Interviewer: The target is an HTH marR-type domain-containing protein from Actinomycetes.

Target sequence: MTEPNPLATWPTGRLLSVAARLTERSWEQVLAGMGLTHAGLIALHVLTEGPLTQRGLARRCRVTDQTISRTVDRLVTAGHAERTVDEVDRRKVLVSITAAGAAVHARATRAEREDPVLLGAVEDYEGLRRQLVQLIAAIGLDED

Starting binder: GDAQLFLFFMKKYLKYRRYIIENPGDLGAMEKALAEFKALAKEIYPKISEKDKKLFREMAEDLYEDLKSIVNELKNQ

Modelled complex:
């Protein structure tokens, strides 16, 4: 006789919301093992396109100036980004990705696609993936 | 600089990865892509400064193994 699973009584939408938050938390732990936060990875991704001021980076990442300042500080401390003075306008400080930042960005991108936490937690990972794609396509396309 | 070479290499990896995934029935093309990616790594390595050579090698090995894994998975389909 199996114990009742309290999750089985939840509406599907609530299960999806909770699963998304748990998956994000798990992903943040994976990133932390690489010395990254989720915000840091987003910022690094933008910086792969070229150097930016902190304000420019904040706009591209859609975060506040305060949030981007903390994010860049962490990236610089980890050696993944650097601040340099613009050769043309010496009052202008640019944030640039480093070689180490490019390498960790590549590693994180690969790890995201392989998602070892979800792969190990779900018996039919490919079936789950197929259903999620179907759901997103059905709901998301109505907004276009 | 070294960051630009790393980013160039990552761009090439993504291009080869997409090509392999989009052409699963063409084993010759997949093997050619693996060989070309490996050759590109060998071409870039001497241009990397000494401080970053180990990091580049580790990244290149990880990315190559990813491409090999995808090719092997597609060969079994």
């Amino acid at each position: 006789m199996t114990e009742p699973n309290p999750l089985a009584t939840w509406p599907t939408g609530r299960l999806l919301s909770v699963a998304a938050r748990l998956t994000e938390r798990s992903w943040e732990q994976v990133l932390a093992g690489m010395g990254l936060t989720h915000a840091g990875l987003i910022a690094l991704h933008v910086l792969t396109e070229g150097p930016l001021t902190q304000r420019g980076l904040a706009r591209r990442c859609r975060v506040t100036d305060q949030t981007i300042s903390r994010t860049v500080d962490r990236l610089v401390t980890a050696g993944h980004a650097e601040r340099t003075v613009d050769e043309v306008d010496r009052r202008k400080v640019l944030v640039s990705i480093t070689a180490a930042g490019a390498a960790v960005h590549a590693r994180a991108t690969r790890a995201e696609r392989e998602d070892p936490v979800l792969l190990g937690a779900v018996e039919d990972y490919e079936g789950l993936r197929r259903q999620l794609v179907q759901l997103i396509a059905a709901i998301g396309l109505d907004e276009d | 600089g070294d960051a630009q070479l790393f980013l160039f290499f990552m761009k090439k990896y993504l291009k080869y990865r997409r090509y392999i995934i989009e052409n699963p029935g063409d084993l010759g093309a997949m093997e050619k892509a693996l060989a070309e990616f490996k050759a590109l790594a060998k071409e870039i390595y001497p241009k990397i400064s000494e401080k970053d050579k180990k990091l580049f090698r580790e990244m290149a090995e990880d990315l190559y193994e990813d491409l090999k894994s995808i090719v092997n998975e597609l060969k079994n389909q």

Designer: All structures and effects here are computed predictions, with no lab measurement behind them.

Interviewer: What happens when the binder's Asp2 goes to Asn and Leu7 to Tyr?

Designer: The predicted effect is strongly negative. In the binder's first helix, Asp2 only grazes the target's Ala99, while Leu7 rests against Thr48 and Ala102. The mutant cannot be placed reliably on the target. Tyrosine may be too bulky there, but losing the aspartate's charge could also matter.

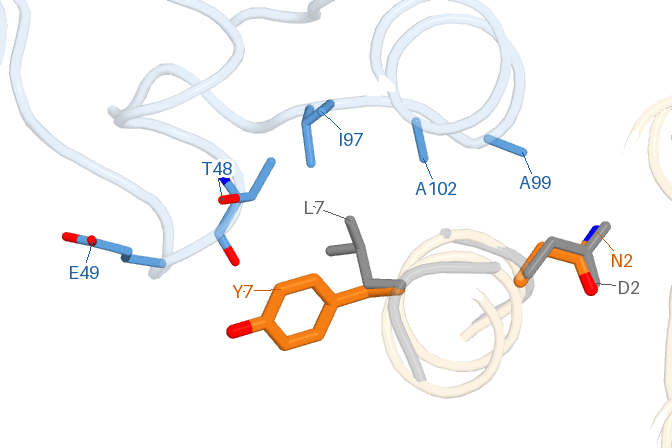
Asp2 to Asn and Leu7 to Tyr are overlaid on the earlier pose near Thr48, Ala99 and Ala102, with old side chains gray, new ones orange and target residues blue. These views use one predicted model apiece and draw its polar contacts as dashes; the text goes by what most predictions agree on, which may be fewer bonds.

Interviewer: And Arg17 to Gln with Asp52 to Glu, again in the starting binder?

Designer: Predicted binding is much weaker. Arg17, in the first helix, lies against the target's Arg113 despite their shared charge, and Asp52, in the third, touches Ala99. Removing a repulsion and lengthening an acid look harmless, yet no convincing complex emerges. The contacts don't explain why.

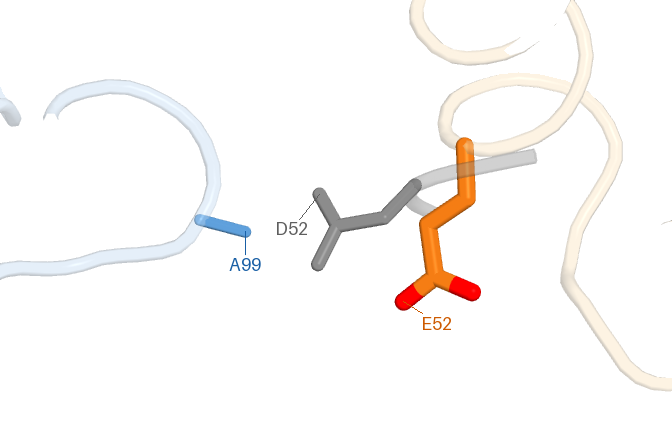
Asp52 to Glu is overlaid on the earlier pose beside the target's Ala99.

Interviewer: What about Glu61 to Gly?

Designer: The predicted effect is positive, and this becomes the current lead. Neither residue keeps a contact with the target from this third-helix position, but the binder's Asp66 gains a salt bridge to the target's Arg113. Glycine usually loosens a helix, so a small local adjustment may be responsible.

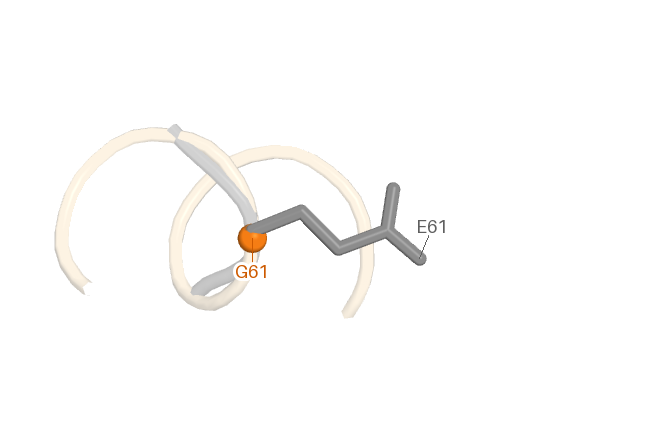
Glu61 to Gly is shown, with no target residue near enough to draw.

Interviewer: How does that lead respond to Met10 to Ile and Met59 to Phe?

Designer: With stronger predicted binding, so both are carried forward. In the first helix, Met10 touches the target's Ala106 and Thr109, whereas Ile10 touches Ala102 and Ala106. In the third, Phe59 covers Ala103 and Ala106 as methionine did. The binder's Phe6 lets go of Ala102. Alanines leave a shallow, nonpolar surface that may suit stiffer hydrophobic side chains, though neither replacement can take the credit alone.

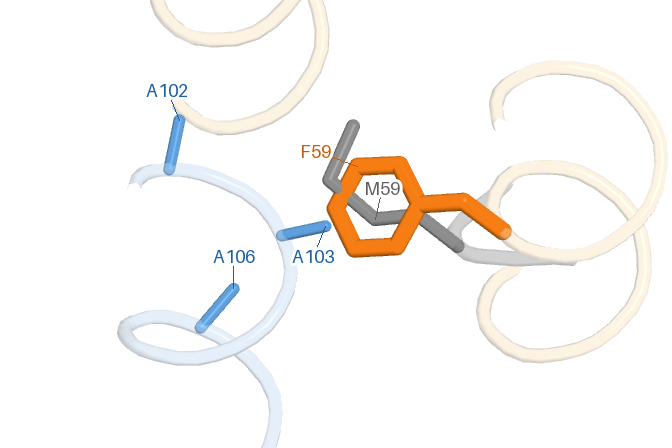
Met59 to Phe is shown with the target's Ala102, Ala103 and Ala106.

Interviewer: What comes of Arg17 to Gln with Leu63 to His?

Designer: A large negative predicted effect, with no dependable placement. Arg17 again gives up its spot against the target's Arg113. Leu63, in the third helix, has no lasting target contact, so histidine might instead disturb the binder's own packing.

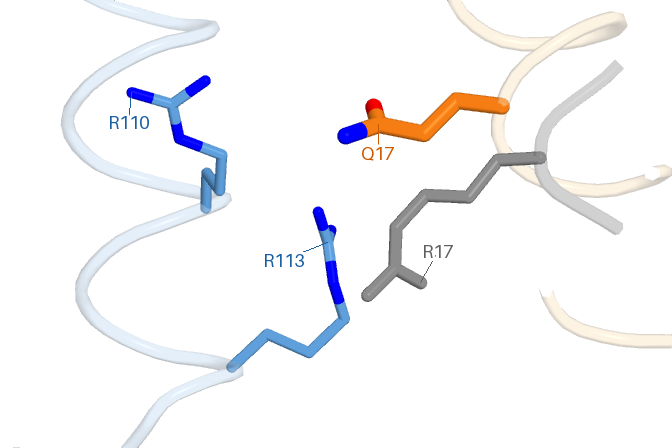
Arg17 to Gln is overlaid on the earlier pose near the target's Arg110 and Arg113.

Interviewer: And Ala3 to Val with Arg17 to Leu?

Designer: Predicted binding is far weaker, and the arrangement is again uncertain. Ala3, early in the first helix, sits against the target's Ile97 and Thr98, where branched valine may not fit. Still, every mutant so far without Arg17 fares badly, which hints that it matters, although each carries a second replacement.

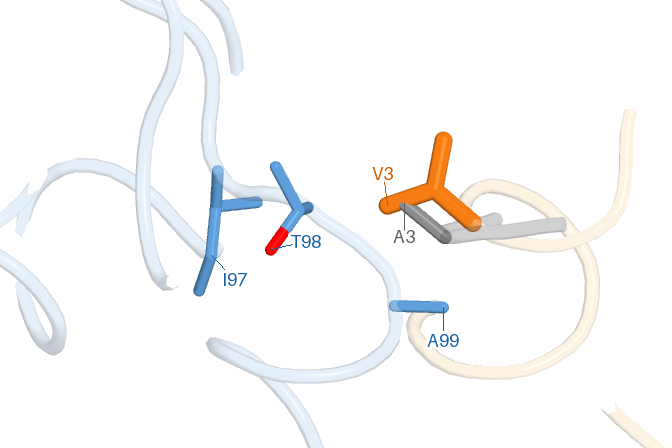
Ala3 to Val is shown with the target's Ile97, Thr98 and Ala99.

Interviewer: What do Phe6 to Tyr and Asp62 to Trp do?

Designer: Their predicted effect is negative. Tyr6 keeps phenylalanine's contacts with the target's Ala99 and Ala103. Asp62, in the third helix, forms a salt bridge with Arg107 and a backbone hydrogen bond with Arg110. Tryptophan leans on those arginines and Ala106 but makes neither bond. Losing the charge pair is a plausible cost, though tyrosine's hydroxyl may contribute.

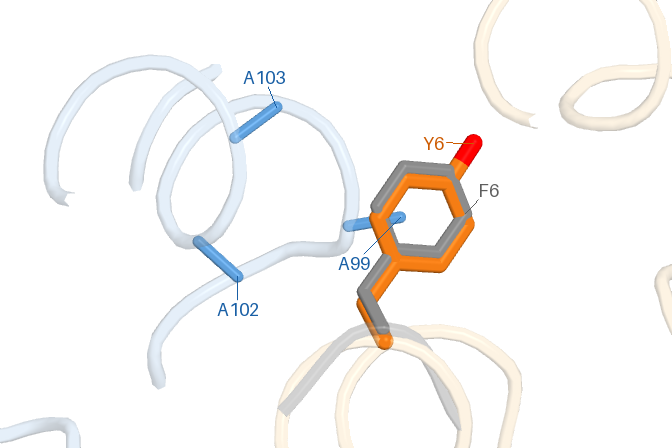
Phe6 to Tyr is shown with the target's Ala99, Ala102 and Ala103.

Interviewer: How about Leu14 to Arg?

Designer: Predicted binding is essentially unchanged, so the current lead stays. From the first helix, Leu14 just reaches the target's Arg113, while arginine brushes His105, Ala106 and Thr109 without a firm partner. The binder's Asp62 also loses its backbone hydrogen bond to Arg110.

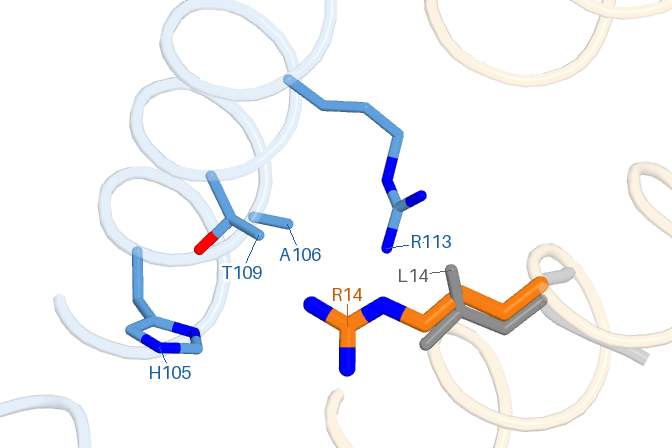
Leu14 to Arg is shown with the target's His105, Ala106, Thr109 and Arg113.

Interviewer: And Leu14 to Arg together with Glu73 to Phe?

Designer: Predicted binding is much stronger, and this mutant becomes the current lead. Glu73, late in the third helix, has no stable target contact, but Phe73 lies against Arg113 and Arg129, and aromatic rings pair well with arginine's flat, charged end. The binder shifts, and Arg14 now hydrogen bonds to the target's His45 and Thr48. The binder's Phe6 moves from Ala103 to Ala102, while Leu7 and Ile10 leave Ala102 for Ile97 and Thr48, respectively. Since Arg14 alone is neutral, Phe73 appears to make the difference, perhaps by favoring a position where Arg14 finds partners.

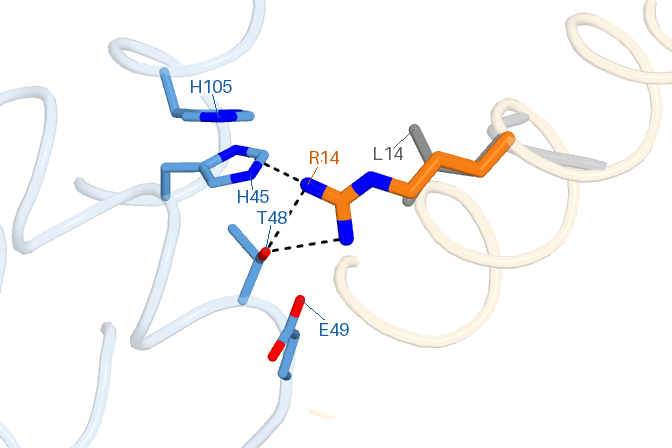
Leu14 to Arg is shown near the target's His45, Thr48, Glu49 and His105, with the old binder overlaid on the new pose.

Interviewer: What follows from Phe59 to Ala and Ile70 to Glu?

Designer: A sharply negative predicted effect. Phe59 spans the target's Ala102, Ala103 and Ala106, whereas alanine scarcely reaches Ala103. Ile70, in the third helix, rests on Arg113, and glutamate loses that contact despite its opposite charge. The binder moves, with Phe6, Leu7 and Ile10 slipping back toward their earlier partners. Both replacements remove hydrophobic surface, which probably helps hold the newer position.

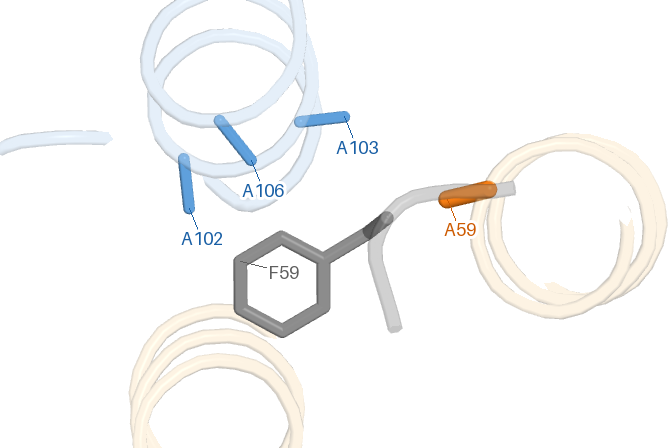
Phe59 to Ala is shown with the target's Ala102, Ala103 and Ala106.

Interviewer: What about Leu7 to Val?

Designer: The predicted effect is neutral, and the current lead keeps leucine. Shorter valine only skims the target's Thr48 and Ile97, where leucine sits snugly, but the binder's Ile10 gains contact with Ala102, possibly compensating.

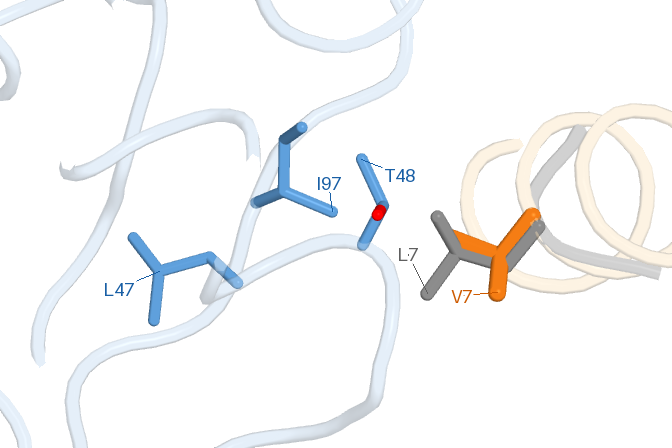
Leu7 to Val is shown with the target's Leu47, Thr48 and Ile97.

Interviewer: And Phe6 to His with Ile70 to Glu?

Designer: Predicted binding comes out far weaker, with no trustworthy complex. In the current lead, Phe6 covers the target's Ala99 and Ala102, and Ile70 meets Arg113. Alanine side chains offer histidine no hydrogen bonds, and glutamate again replaces a nonpolar contact, so either could be responsible.

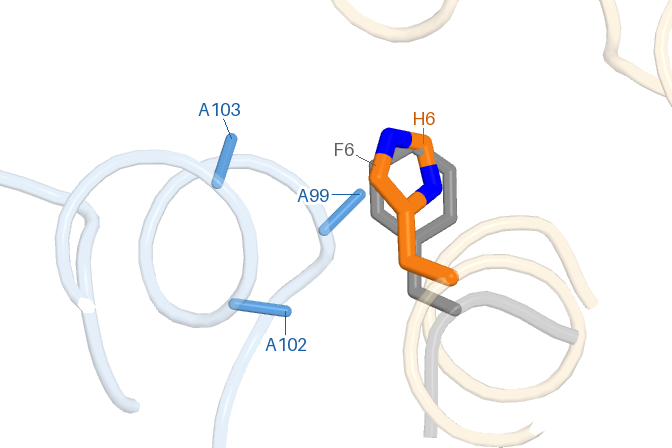
Phe6 to His is shown with the target's Ala99, Ala102 and Ala103.

Interviewer: How do Glu58 to Tyr and Asp66 to Gln fare?

Designer: The predicted effect is heavily negative. Both are in the third helix. Glu58 lightly touches the target's Arg107, while tyrosine finds no steady partner. Asp66 forms a salt bridge with Arg113, but neutral glutamine merely rests on Arg110. The binder shifts, and its first helix loses the newer contacts. Removing acids facing an arginine-rich surface is a likely cause.

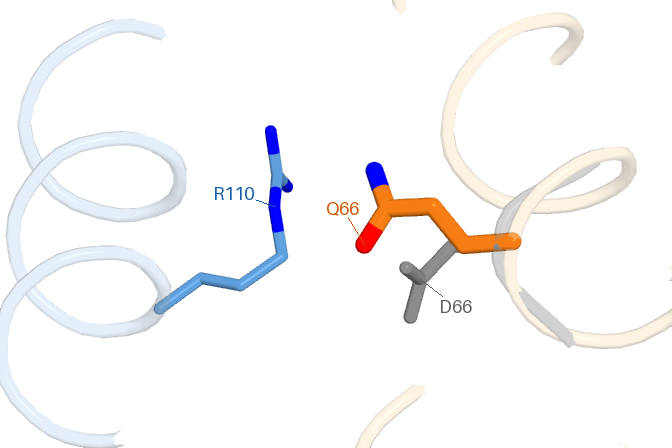
Asp66 to Gln is shown beside the target's Arg110, with the old binder overlaid on the new pose.

Interviewer: What happens with Leu55 to Gln and Phe73 to Tyr?

Designer: Much weaker predicted binding, and no reliable placement. Leu55, in the third helix, nestles against the target's Ala99, Ala100 and Ala103, a poor setting for a polar amide. Tyrosine keeps the ring that meets Arg113 and Arg129, so it looks the milder change, but its effect isn't isolated.

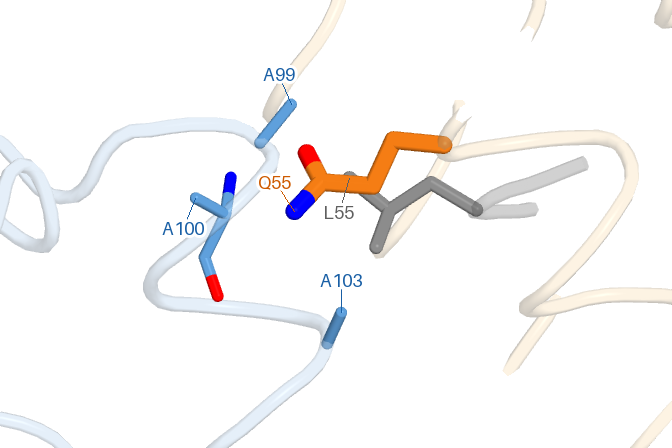
Leu55 to Gln is shown with the target's Ala99, Ala100 and Ala103.

Interviewer: And Leu55 to Trp with Ile70 to Lys?

Designer: The predicted effect is severely negative, with the binder's position again unresolved. Tryptophan may be too large for leucine's place among the target's alanines, and lysine would put a positive charge beside Arg113, where isoleucine lies.

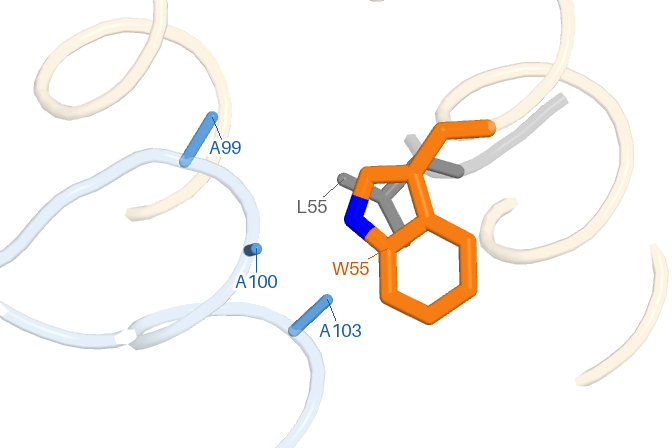
Leu55 to Trp is shown with the target's Ala99, Ala100 and Ala103.

Interviewer: What about Phe59 to His and Phe73 to Met?

Designer: Predicted binding is far weaker. His59 keeps the target's Ala103 but loses Ala102 and Ala106, and Met73 holds neither Arg113 nor Arg129. The binder shifts, and Phe6, Leu7 and Ile10 drift back toward their old partners. This suggests that one or both phenylalanines support the lead's position.

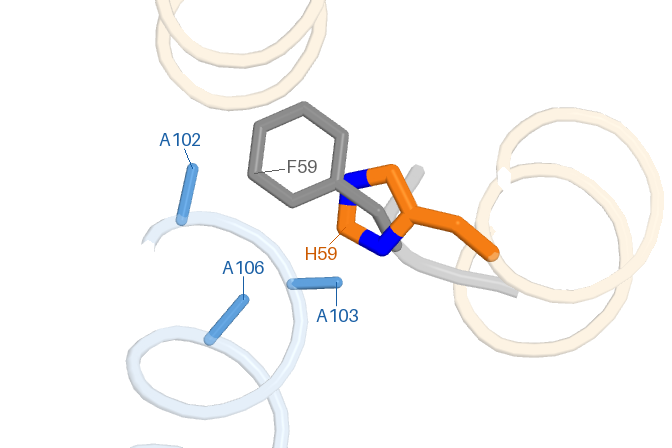
Phe59 to His is shown with the target's Ala102, Ala103 and Ala106.

Interviewer: Which design is best overall?

Designer: The one combining Met10 to Ile, Leu14 to Arg, Met59 to Phe, Glu61 to Gly and Glu73 to Phe. Its predicted binding is far stronger than the starting binder's, and its interface is modelled with confidence.

Final binder: GDAQLFLFFIKKYRKYRRYIIENPGDLGAMEKALAEFKALAKEIYPKISEKDKKLFREFAGDLYEDLKSIVNFLKNQ

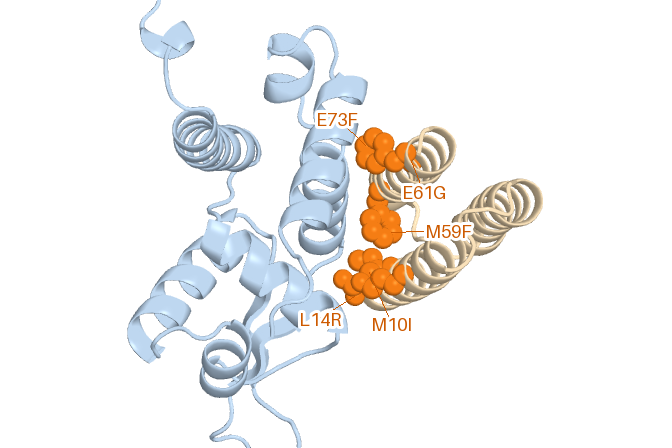
The final complex has the target in pale blue, the binder in pale orange and the side chains that differ from the start as orange spheres.

Interviewer: What does this target want from a binder?

Designer: The predictions favor hydrophobic side chains, the binder's Phe6, Leu55 and Phe59, over the target's alanines from Ala99 to Ala106. Beside them, aliphatic residues at binder positions 7 and 10 meet the Thr48 and Ile97 region, and Arg14 hydrogen bonds to His45 and Thr48. The target's arginines call for both charge and packing: the binder's Asp62 pairs with Arg107 and Arg110, Asp66 pairs with Arg113, Ile70 rests on Arg113, and Phe73 lies against Arg113 and Arg129.

The predictions discourage polar or undersized residues over the alanines, extra bulk at binder positions 3, 7 and 55, charge at 70, and removal of Asp62, Asp66 or even the apparently repulsive Arg17. These warnings all come from paired replacements, so each is tentative for any single position.